User: The target is the Tex-like protein N-terminal domain-containing protein from Strongyloidea: MTDERWFLDYTLEDVLNEEVSISPRVASKLVKLFADGNEVAYIARYRGDAHEGMSCDQIRQSFKIFNETK

The starting antibody Fv, with each chain numbered sequentially, is: VH: QVQLQQSGPGLVKPSGTLSLTCAVSGASVSSAPRESWVRQSPGRGLEWIGGIVLGRYTYYSPSLKSRVTMSVDQPKNQFSLHLTSVTAADTAVYYCARVGGGTLYWGQGTLVTVSS VL: DIQLTQSPSSLSVSVGDRVTITCRASQAISNYLAWYQQKPGKAPKLLLYAASSLQSGVPSRFSGSGSGTDFTLTISSLQPEDFATYYCQHDRLISFFGGGTKVEIK

Structure prediction before any mutation:
């Protein structure tokens, strides 16, 4: 499946992909979890299905980026 | 309608700092998916210098990364380029650009000459 | 770093000719490639994005194809206003331009 966005319409997921080295798909799941108010510790311990093996530090970095761009 | 207006000196001494500003009207500088700087020197074609994503995250050309800084001034609705330690090789026309609504907007271009 | 190699560097053509310009990436870049037209003294004008998507307001004689490493810009019947220099660009968060192709009147 190709991304059909206009190619200069960058999103938060693209920033997370570059800065945290996680796929856009994982980034999208994390953004939803952060938007729903889930804490980093909860995501790290209980949501391995979403983060697919991220360290707690990576999840913290992602949360920082999420908060800086909202 | 969105307009980009460039300002900054057209003459810079060798080893000095090139500083350019792009003023945005008709939209917020912080709302753009992308704002960027591009230059074109004689005989070298177009060269991407760097970009600002979501009004905050900066990405720079690997060839210029050690000398370049870009920033946003939200109160003035401007974004800026600073290039340090310039040489004659940095003589070029500099353009700012902005993405919005499926459209790419350009500043008017600024010829910057690096000369004694 | 991604290098984009455009071919040819210049060509001499007549109005009505079919023009083909190629851009080759040093590694696979999916369809993250744009084409620009530039005339002297002017900012570049976006023609195509995502390899083959036509930008609003650009004439349908311009078309693009390719994915991965090999990309093509085609002008089906060159018009007088199409004499210009054409650039390919790869743009994700960090961006690279090709060296350009000058299309000149024969």
């Amino acid at each position: 499946m190709t991304d059909e966005r206009w190619f200069l319409d960058y999103t938060l997921e693209d920033v997370l992909n570059e800065e945290v080295s996680i796929s856009p798909r994982v980034a999208s799941k994390l953004v939803k979890l952060f938007a729903d108010g889930n804490e980093v510790a909860y995501i790290a311990r209980y949501r391995g299905d979403a983060h697919e093996g991220m360290s707690c530090d990576q999840i913290r970095q992602s949360f920082k980026i999420f908060n800086e761009t909202k | 309608q969105v307009q980009l207006q460039q300002s900054g000196p057209g003459l810079v001494k060798p080893s000095g700092t090139l500083s350019l500003t792009c003023a945005v009207s008709g939209a917020s500088v912080s709302s753009a998916p992308r704002e960027s700087w591009v230059r074109q020197s004689p005989g070298r074609g177009l060269e991407w210098i760097g970009g600002i994503v979501l009004g905050r995250y900066t990405y720079y050309s690997p060839s210029l990364k050690s000398r370049v800084t870009m920033s946003v001034d939200q109160p003035k609705n401007q974004f800026s380029l600073h290039l340090t330690s310039v040489t004659a090789a940095d003589t070029a026309v500099y353009y700012c650009a902005r993405v919005g609504g499926g459209t790419l907007y350009w500043g008017q271009g600024t010829l910057v000459t690096v000369s004694s | 770093d991604i290098q984009l190699t455009q071919s040819p560097s210049s060509l001499s053509v007549s109005v009505g000719d079919r023009v083909t310009i190629t851009c080759r990436a040093s590694q696979a870049i999916s369809n993250y490639l744009a084409w620009y037209q530039q005339k002297p003294g002017k900012a570049p004008k976006l023609l195509l994005y995502a390899a083959s998507s036509l930008q609003s307001g650009v004439p349908s004689r311009f078309s693009g194809s390719g994915s991965g490493t090999d990309f093509t810009l085609t002008i089906s019947s060159l018009q007088p206003e199409d004499f210009a220099t054409y650039y390919c660009q790869h743009d994700r968060l960090i961006s690279f331009f090709g060296g350009g192709t000058k299309v000149e009147i024969k």

All structures and outcomes here are computed rather than measured, with binding judged from the predicted interfaces. What does the first step, heavy Y57N/G102R, do?

Model: Predicted binding is reduced. In the starting design, heavy Tyr57 lies against target Val15 and Ile65 and hydrogen-bonds to Glu68, while heavy Gly102 grazes target Trp6. The variant has no reliable pose, so the cause could be the lost ring, the bulky new arginine or both.

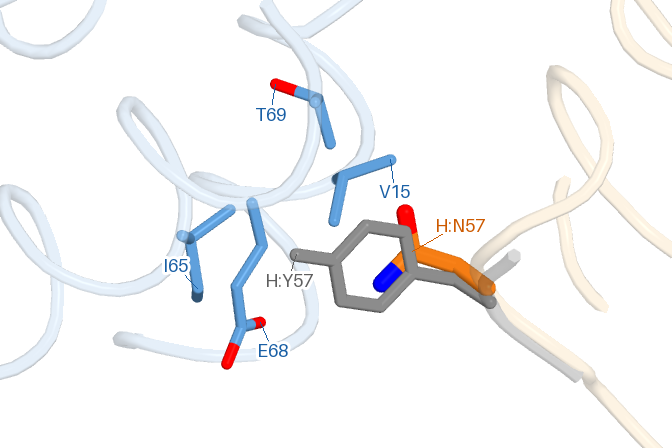
Heavy Y57N is overlaid on the earlier pose near target Val15, Ile65 and Glu68, with the old side chain gray, the new one orange and target residues blue. The close-ups each come from a single predicted structure, whose polar contacts are dashed; some don't hold up in repeat predictions, and the text doesn't count them.

User: What about heavy Y59S?

Model: Computed binding goes down. Heavy Tyr59 rests on target Glu18 and hydrogen-bonds to Glu19. Serine keeps a hydroxyl but is probably too short to reach them, though the variant's placement is uncertain.

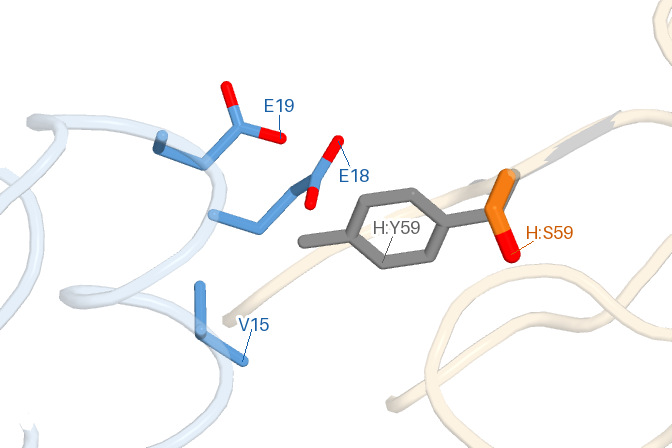
Heavy Y59S is overlaid on the earlier pose beside target Val15, Glu18 and Glu19.

User: And heavy G102M with light Y49F?

Model: Predicted binding is essentially unchanged, so the starting design remains the current lead. Light Tyr49 sits against target Trp6 and Phe7, and heavy Gly102 only brushes Trp6. Phenylalanine may preserve the ring's packing, but there is no dependable pose to confirm it.

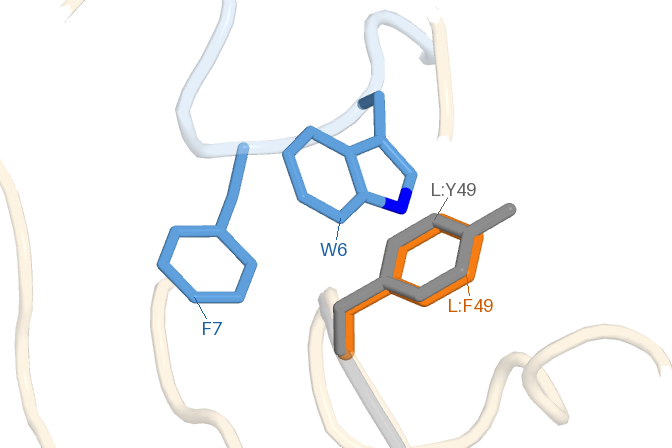
Light Y49F is superimposed on the earlier pose by target Trp6 and Phe7.

User: How does light Y49R/L93W fare?

Model: It is expected to be a weaker binder. Light Tyr49 loses the ring that meets target Trp6 and Phe7, and light Leu93, nestled among target Tyr10, Asp14, Val15 and Glu18, becomes much larger. Either could hurt, and the new contacts are unresolved.

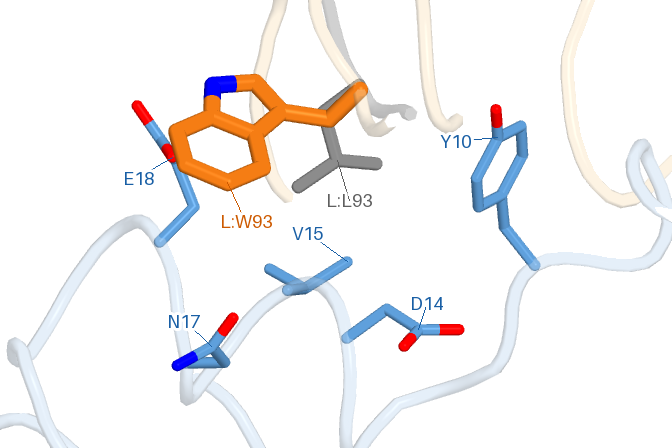
Light L93W is laid onto the earlier pose among target Tyr10, Asp14, Val15 and Glu18.

User: What happens with heavy L54V and light L93Y?

Model: The pair is predicted to be harmful. Heavy Leu54 only skims target Val15, whereas light Leu93 is well surrounded. No trustworthy pose emerges, but this step and the previous one suggest that aromatic rings fit poorly at light 93, although neither tests that alone.

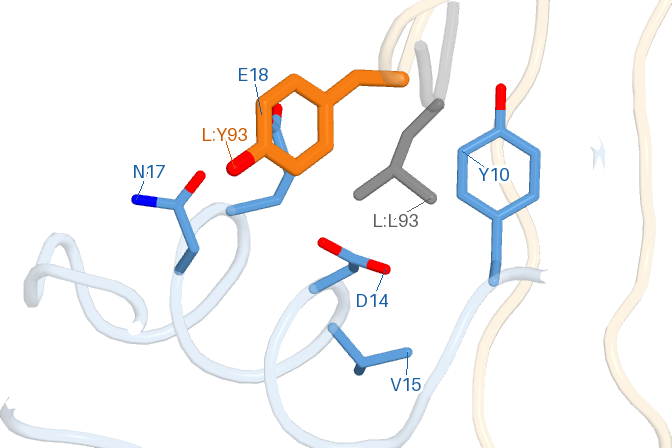
Light L93Y is overlaid on the earlier pose with target Tyr10, Asp14, Val15 and Glu18.

User: What does heavy R56A do?

Model: It is predicted to be harmless, with no gain, and is not carried forward. Heavy Arg56 forms a salt bridge with target Glu68, and alanine makes no lasting contact. That bridge seems to contribute little, as is common where water competes for the charges.

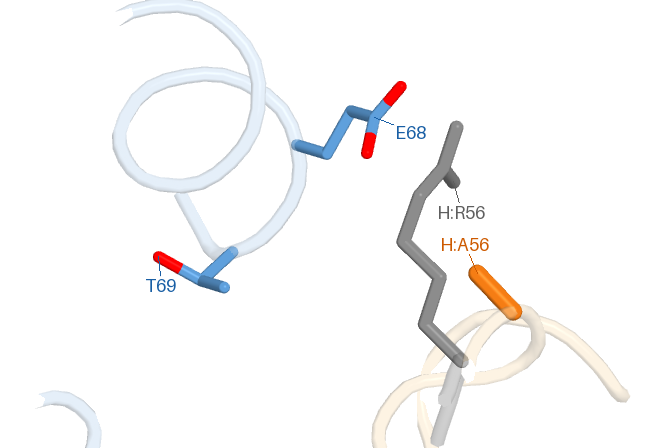
Heavy R56A is shown beside target Glu68 and Thr69.

User: And light R92L?

Model: This variant is predicted to bind more weakly. Light Arg92 forms a salt bridge with target Asp14, which leucine cannot do. The new pose is uncertain, but a long, positive side chain plausibly suits this acidic stretch of helix.

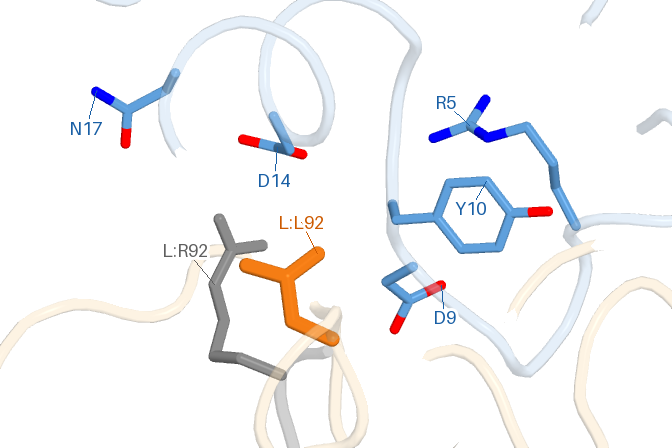
Light R92L appears near target Tyr10, Asp14 and Asn17.

User: What comes of heavy Y57L with light D91Y?

Model: Predicted binding is improved, and this becomes the current lead. Heavy Leu57 keeps target Val15 and lies against Glu68 and Thr69, giving up Ile65 and the hydrogen bond. Light Asp91 only grazes target Phe7, Leu8 and Tyr10, whereas tyrosine packs against Trp6 and Phe7.

The pose also shifts. Heavy Pro33, Leu54 and Tyr59 gain packing with target Tyr10, Leu12 and Glu19, respectively. Heavy Tyr59 leaves target Glu18, and the salt bridges to target Glu68 and Asp14 disappear. Broader packing may outweigh these losses, but neither substitution can be credited alone.

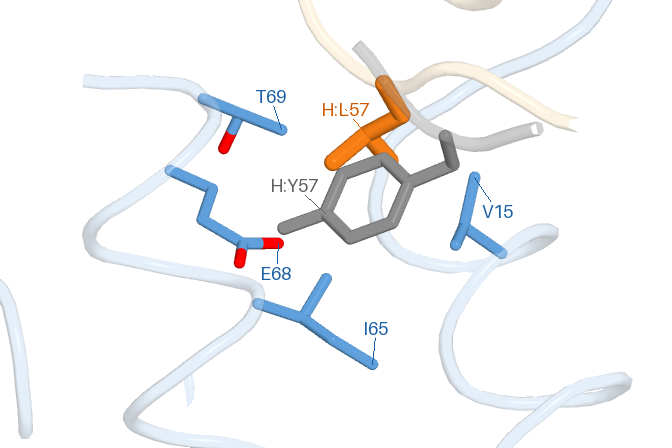
Heavy Y57L is shown with target Val15, Ile65, Glu68 and Thr69.

User: How about heavy V53Y/R56Y on that lead?

Model: Computed binding goes down sharply. Heavy Val53 contacts target Tyr10, and heavy Arg56 now rests on target Thr69. Two large rings may crowd these sites, though the variant cannot be placed with confidence.

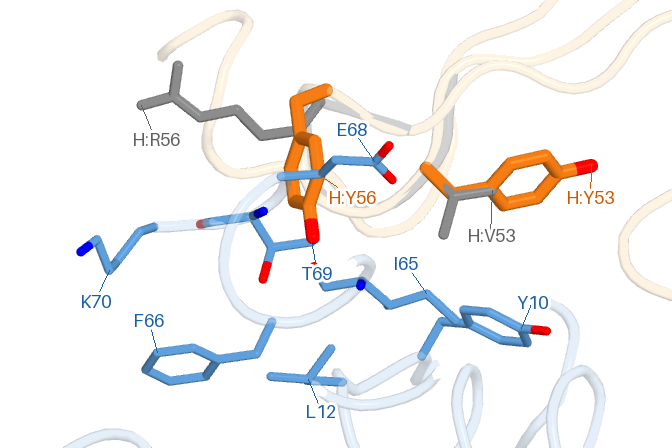
Heavy V53Y/R56Y is superimposed on the earlier pose near target Tyr10, Leu12, Glu68 and Thr69.

User: And heavy R56K with light S53H?

Model: Predicted binding stays about the same, and the current lead stands. Heavy Lys56 gives up arginine's packing with target Thr69 and just brushes Glu68, while light His53 turns serine's faint contact with target Glu4 into a hydrogen bond. The effects may cancel, or both may be small.

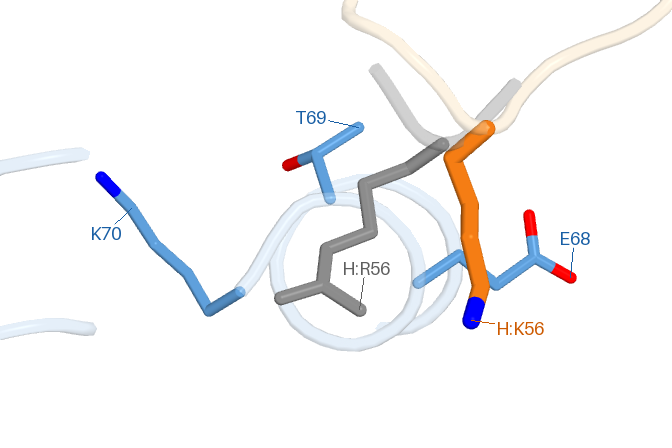
Heavy R56K appears beside target Glu68, Thr69 and Lys70.

User: What is the result of light Y91D/R92W?

Model: Predicted binding is reduced. This removes both the light Tyr91 ring, which lies against target Trp6 and Phe7, and light Arg92, which now touches target Trp6 and forms a salt bridge with Glu18. The new contacts are unclear, but the result for light R92L makes the arginine's loss a plausible contributor.

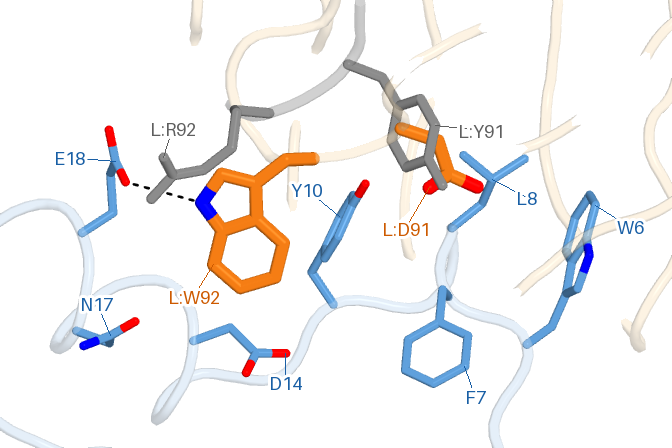
Light Y91D/R92W is shown among target Trp6, Phe7, Tyr10 and Glu18.

User: What about heavy L54W with light Y91M?

Model: A weaker binder is expected. Heavy Leu54 fits against target Thr11 and Leu12, where tryptophan may be too large, and methionine may replace light Tyr91 poorly against target Trp6 and Phe7. Without a reliable pose, both ideas remain guesses.

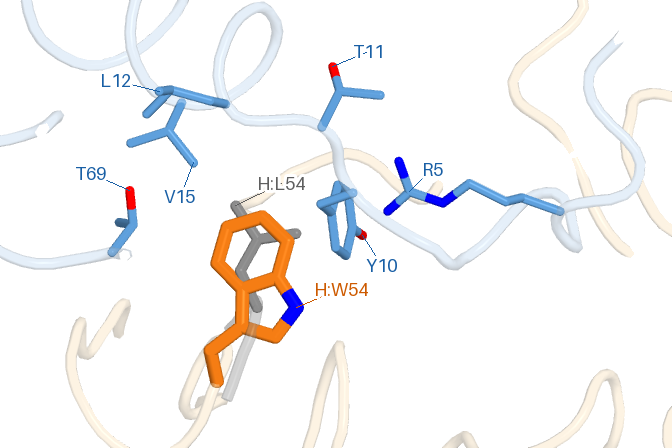
Heavy L54W appears near target Thr11, Leu12 and Val15.

User: What does heavy R34H do?

Model: Computed binding goes up greatly, making this the current lead. Heavy Arg34, which touches target Tyr10 in the starting design, has no stable contact by this stage. Histidine packs against both target Leu8 and Tyr10. Target Trp6 also gains packing from heavy Val99 and light Gln55, plus a hydrogen bond from the latter. A compact ring probably suits this largely nonpolar patch better than a long, charged chain.

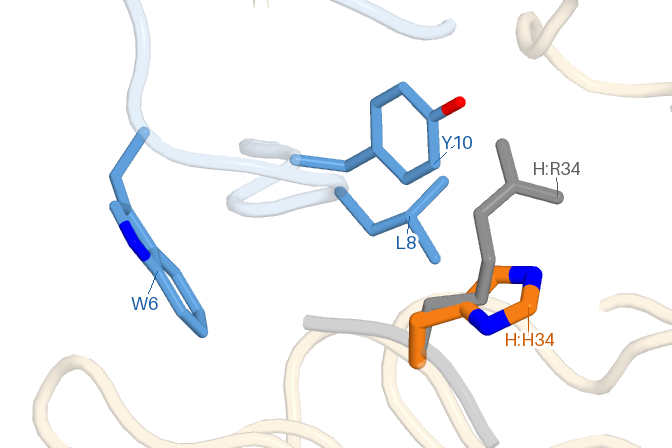
Heavy R34H is shown with target Trp6, Leu8 and Tyr10.

User: And heavy H34Y/V99A?

Model: The variant is predicted to bind more tightly, and both substitutions are kept. Heavy Tyr34 retains target Leu8 and Tyr10, while heavy Ala99 keeps target Trp6 and Leu8 but loses Phe7. Heavy Pro33 now reaches target Leu8, and heavy Leu104 meets target Trp6 and Leu8.

Light Tyr91 and Leu93 lose target Leu8 and Glu19, respectively, and light Arg92 loses a backbone hydrogen bond to target Tyr10. Together, the larger ring and smaller alanine may let the target loop settle against the heavy chain.

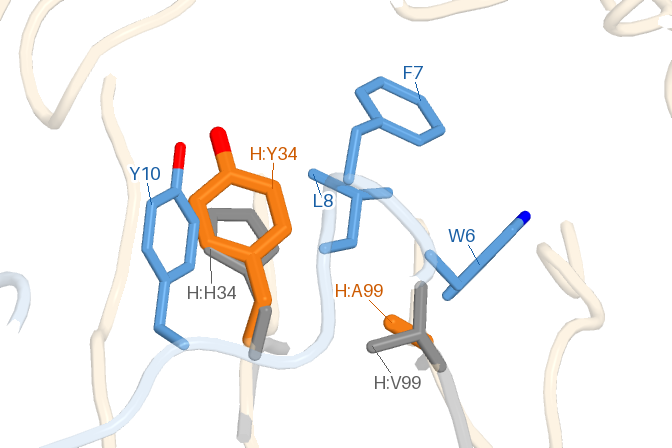
Heavy H34Y/V99A appears with target Trp6, Phe7, Leu8 and Tyr10.

User: How does light Y91D/I94K turn out?

Model: It is predicted to be helpful and gives the new current lead. Light Asp91 keeps tyrosine's contact with target Phe7 and adds a hydrogen bond to Tyr10, while light Arg92 regains its salt bridge to target Asp14. Neither residue at light 94 makes steady contact, though lysine could complement the target's negative charge from a distance. Unlike the earlier step with light Y91D, this one retains light Arg92 and has a remodelled heavy chain, which may explain the different outcome.

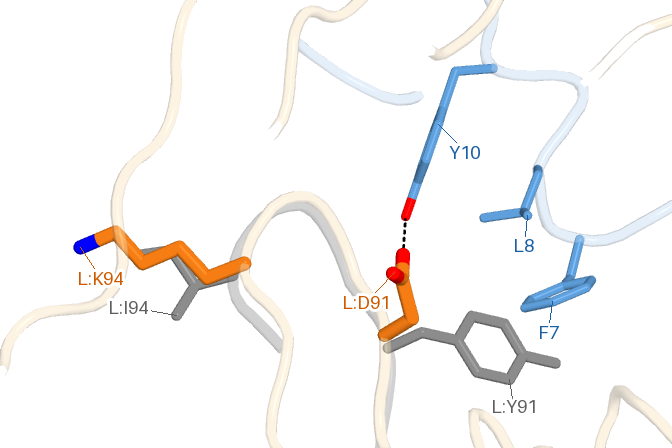
Light Y91D/I94K is shown with target Phe7, Leu8 and Tyr10.

User: What about heavy Y34R with light D91N?

Model: Predicted binding is greatly reduced. Heavy Arg34 only skims target Leu8 and Tyr10, where tyrosine packs. Light Asn91 keeps target Phe7 but loses the hydrogen bond to Tyr10. Light Arg92 trades target Asp14 for a hydrogen bond to Tyr10, and light Leu93 gains contacts with target Glu18 and Glu19, apparently without compensating. The heavy R34H result points to the lost ring, though asparagine may share the blame.

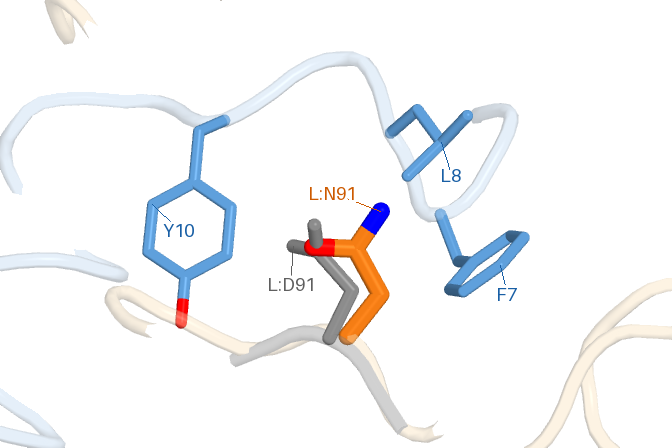
Light D91N appears beside target Phe7, Leu8 and Tyr10.

User: And heavy P33E/G102L?

Model: This is expected to be a much weaker binder. Heavy Pro33 lies against target Leu8, Asp9 and Tyr10, and heavy Gly102 grazes target Trp6. Glutamate could be repelled by that aspartate, or leucine could distort the antibody loop, but the pose is too uncertain to tell.

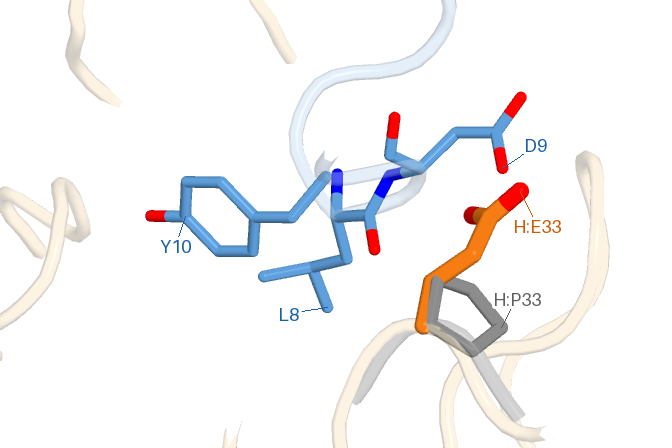
Heavy P33E is overlaid on the earlier pose by target Leu8, Asp9 and Tyr10.

User: What happens with heavy T103A and light R92H?

Model: Computed binding goes down. Heavy 103 hardly reaches target Trp6 with either side chain. Light Arg92 forms salt bridges with target Asp14 and Glu18 and hydrogen-bonds to Asn17, whereas the shorter, mostly neutral histidine merely brushes Tyr10 and Glu18. Losing that network is the likelier cause.

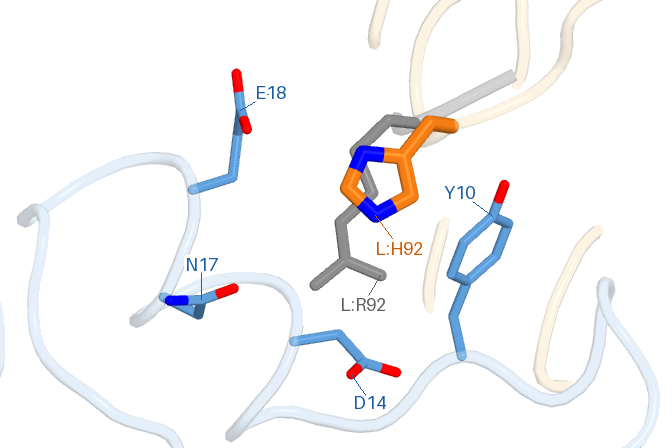
Light R92H is shown with target Tyr10, Asp14, Asn17 and Glu18.

User: Which design is best overall?

Model: The current lead, with heavy R34Y/Y57L/V99A and light I94K, is predicted to bind much more tightly than the start, and its interface is modelled with confidence. Light 91 is back to aspartate. Its sequence is: VH: QVQLQQSGPGLVKPSGTLSLTCAVSGASVSSAPYESWVRQSPGRGLEWIGGIVLGRLTYYSPSLKSRVTMSVDQPKNQFSLHLTSVTAADTAVYYCARAGGGTLYWGQGTLVTVSS VL: DIQLTQSPSSLSVSVGDRVTITCRASQAISNYLAWYQQKPGKAPKLLLYAASSLQSGVPSRFSGSGSGTDFTLTISSLQPEDFATYYCQHDRLKSFFGGGTKVEIK

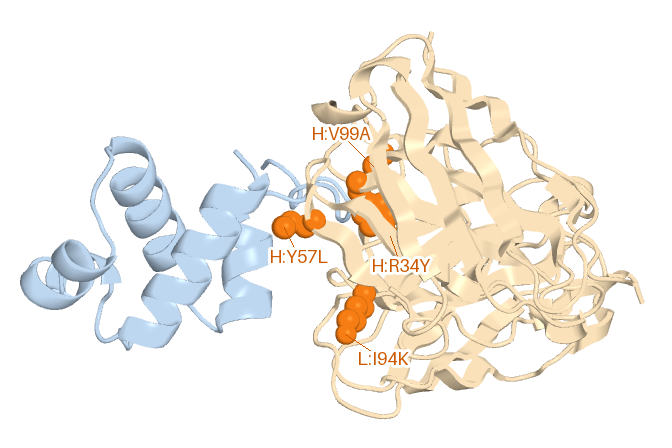
The final complex shows the target in pale blue and the antibody in pale orange, with side chains that differ from the start as orange spheres.

User: What does this target want from a binder?

Model: The predictions favor close packing around the target loop from Trp6 to Tyr10. The clearest preference is a ring at heavy 34, against target Leu8 and Tyr10. Heavy Pro33, Val53, Ala99 and Leu104 and light Leu46 and Tyr49 supply nonpolar surface, while light Gln55 and Asp91 hydrogen-bond to target Trp6 and Tyr10, respectively.

Along the helices, they favor arginine at light 92 for target Asp14 and Glu18, tyrosine at heavy 59 for target Glu19, and leucines at heavy 57 and light 93 around target Val15. The arginine at heavy 56 seems dispensable, at least in the starting pose.

They argue against arginine at heavy 34, shortening heavy 59 to serine and removing the charge at light 92. More tentatively, because the evidence comes from paired substitutions, they disfavor glutamate at heavy 33, arginine at light 49 and large aromatics at heavy 53, heavy 54 or light 93.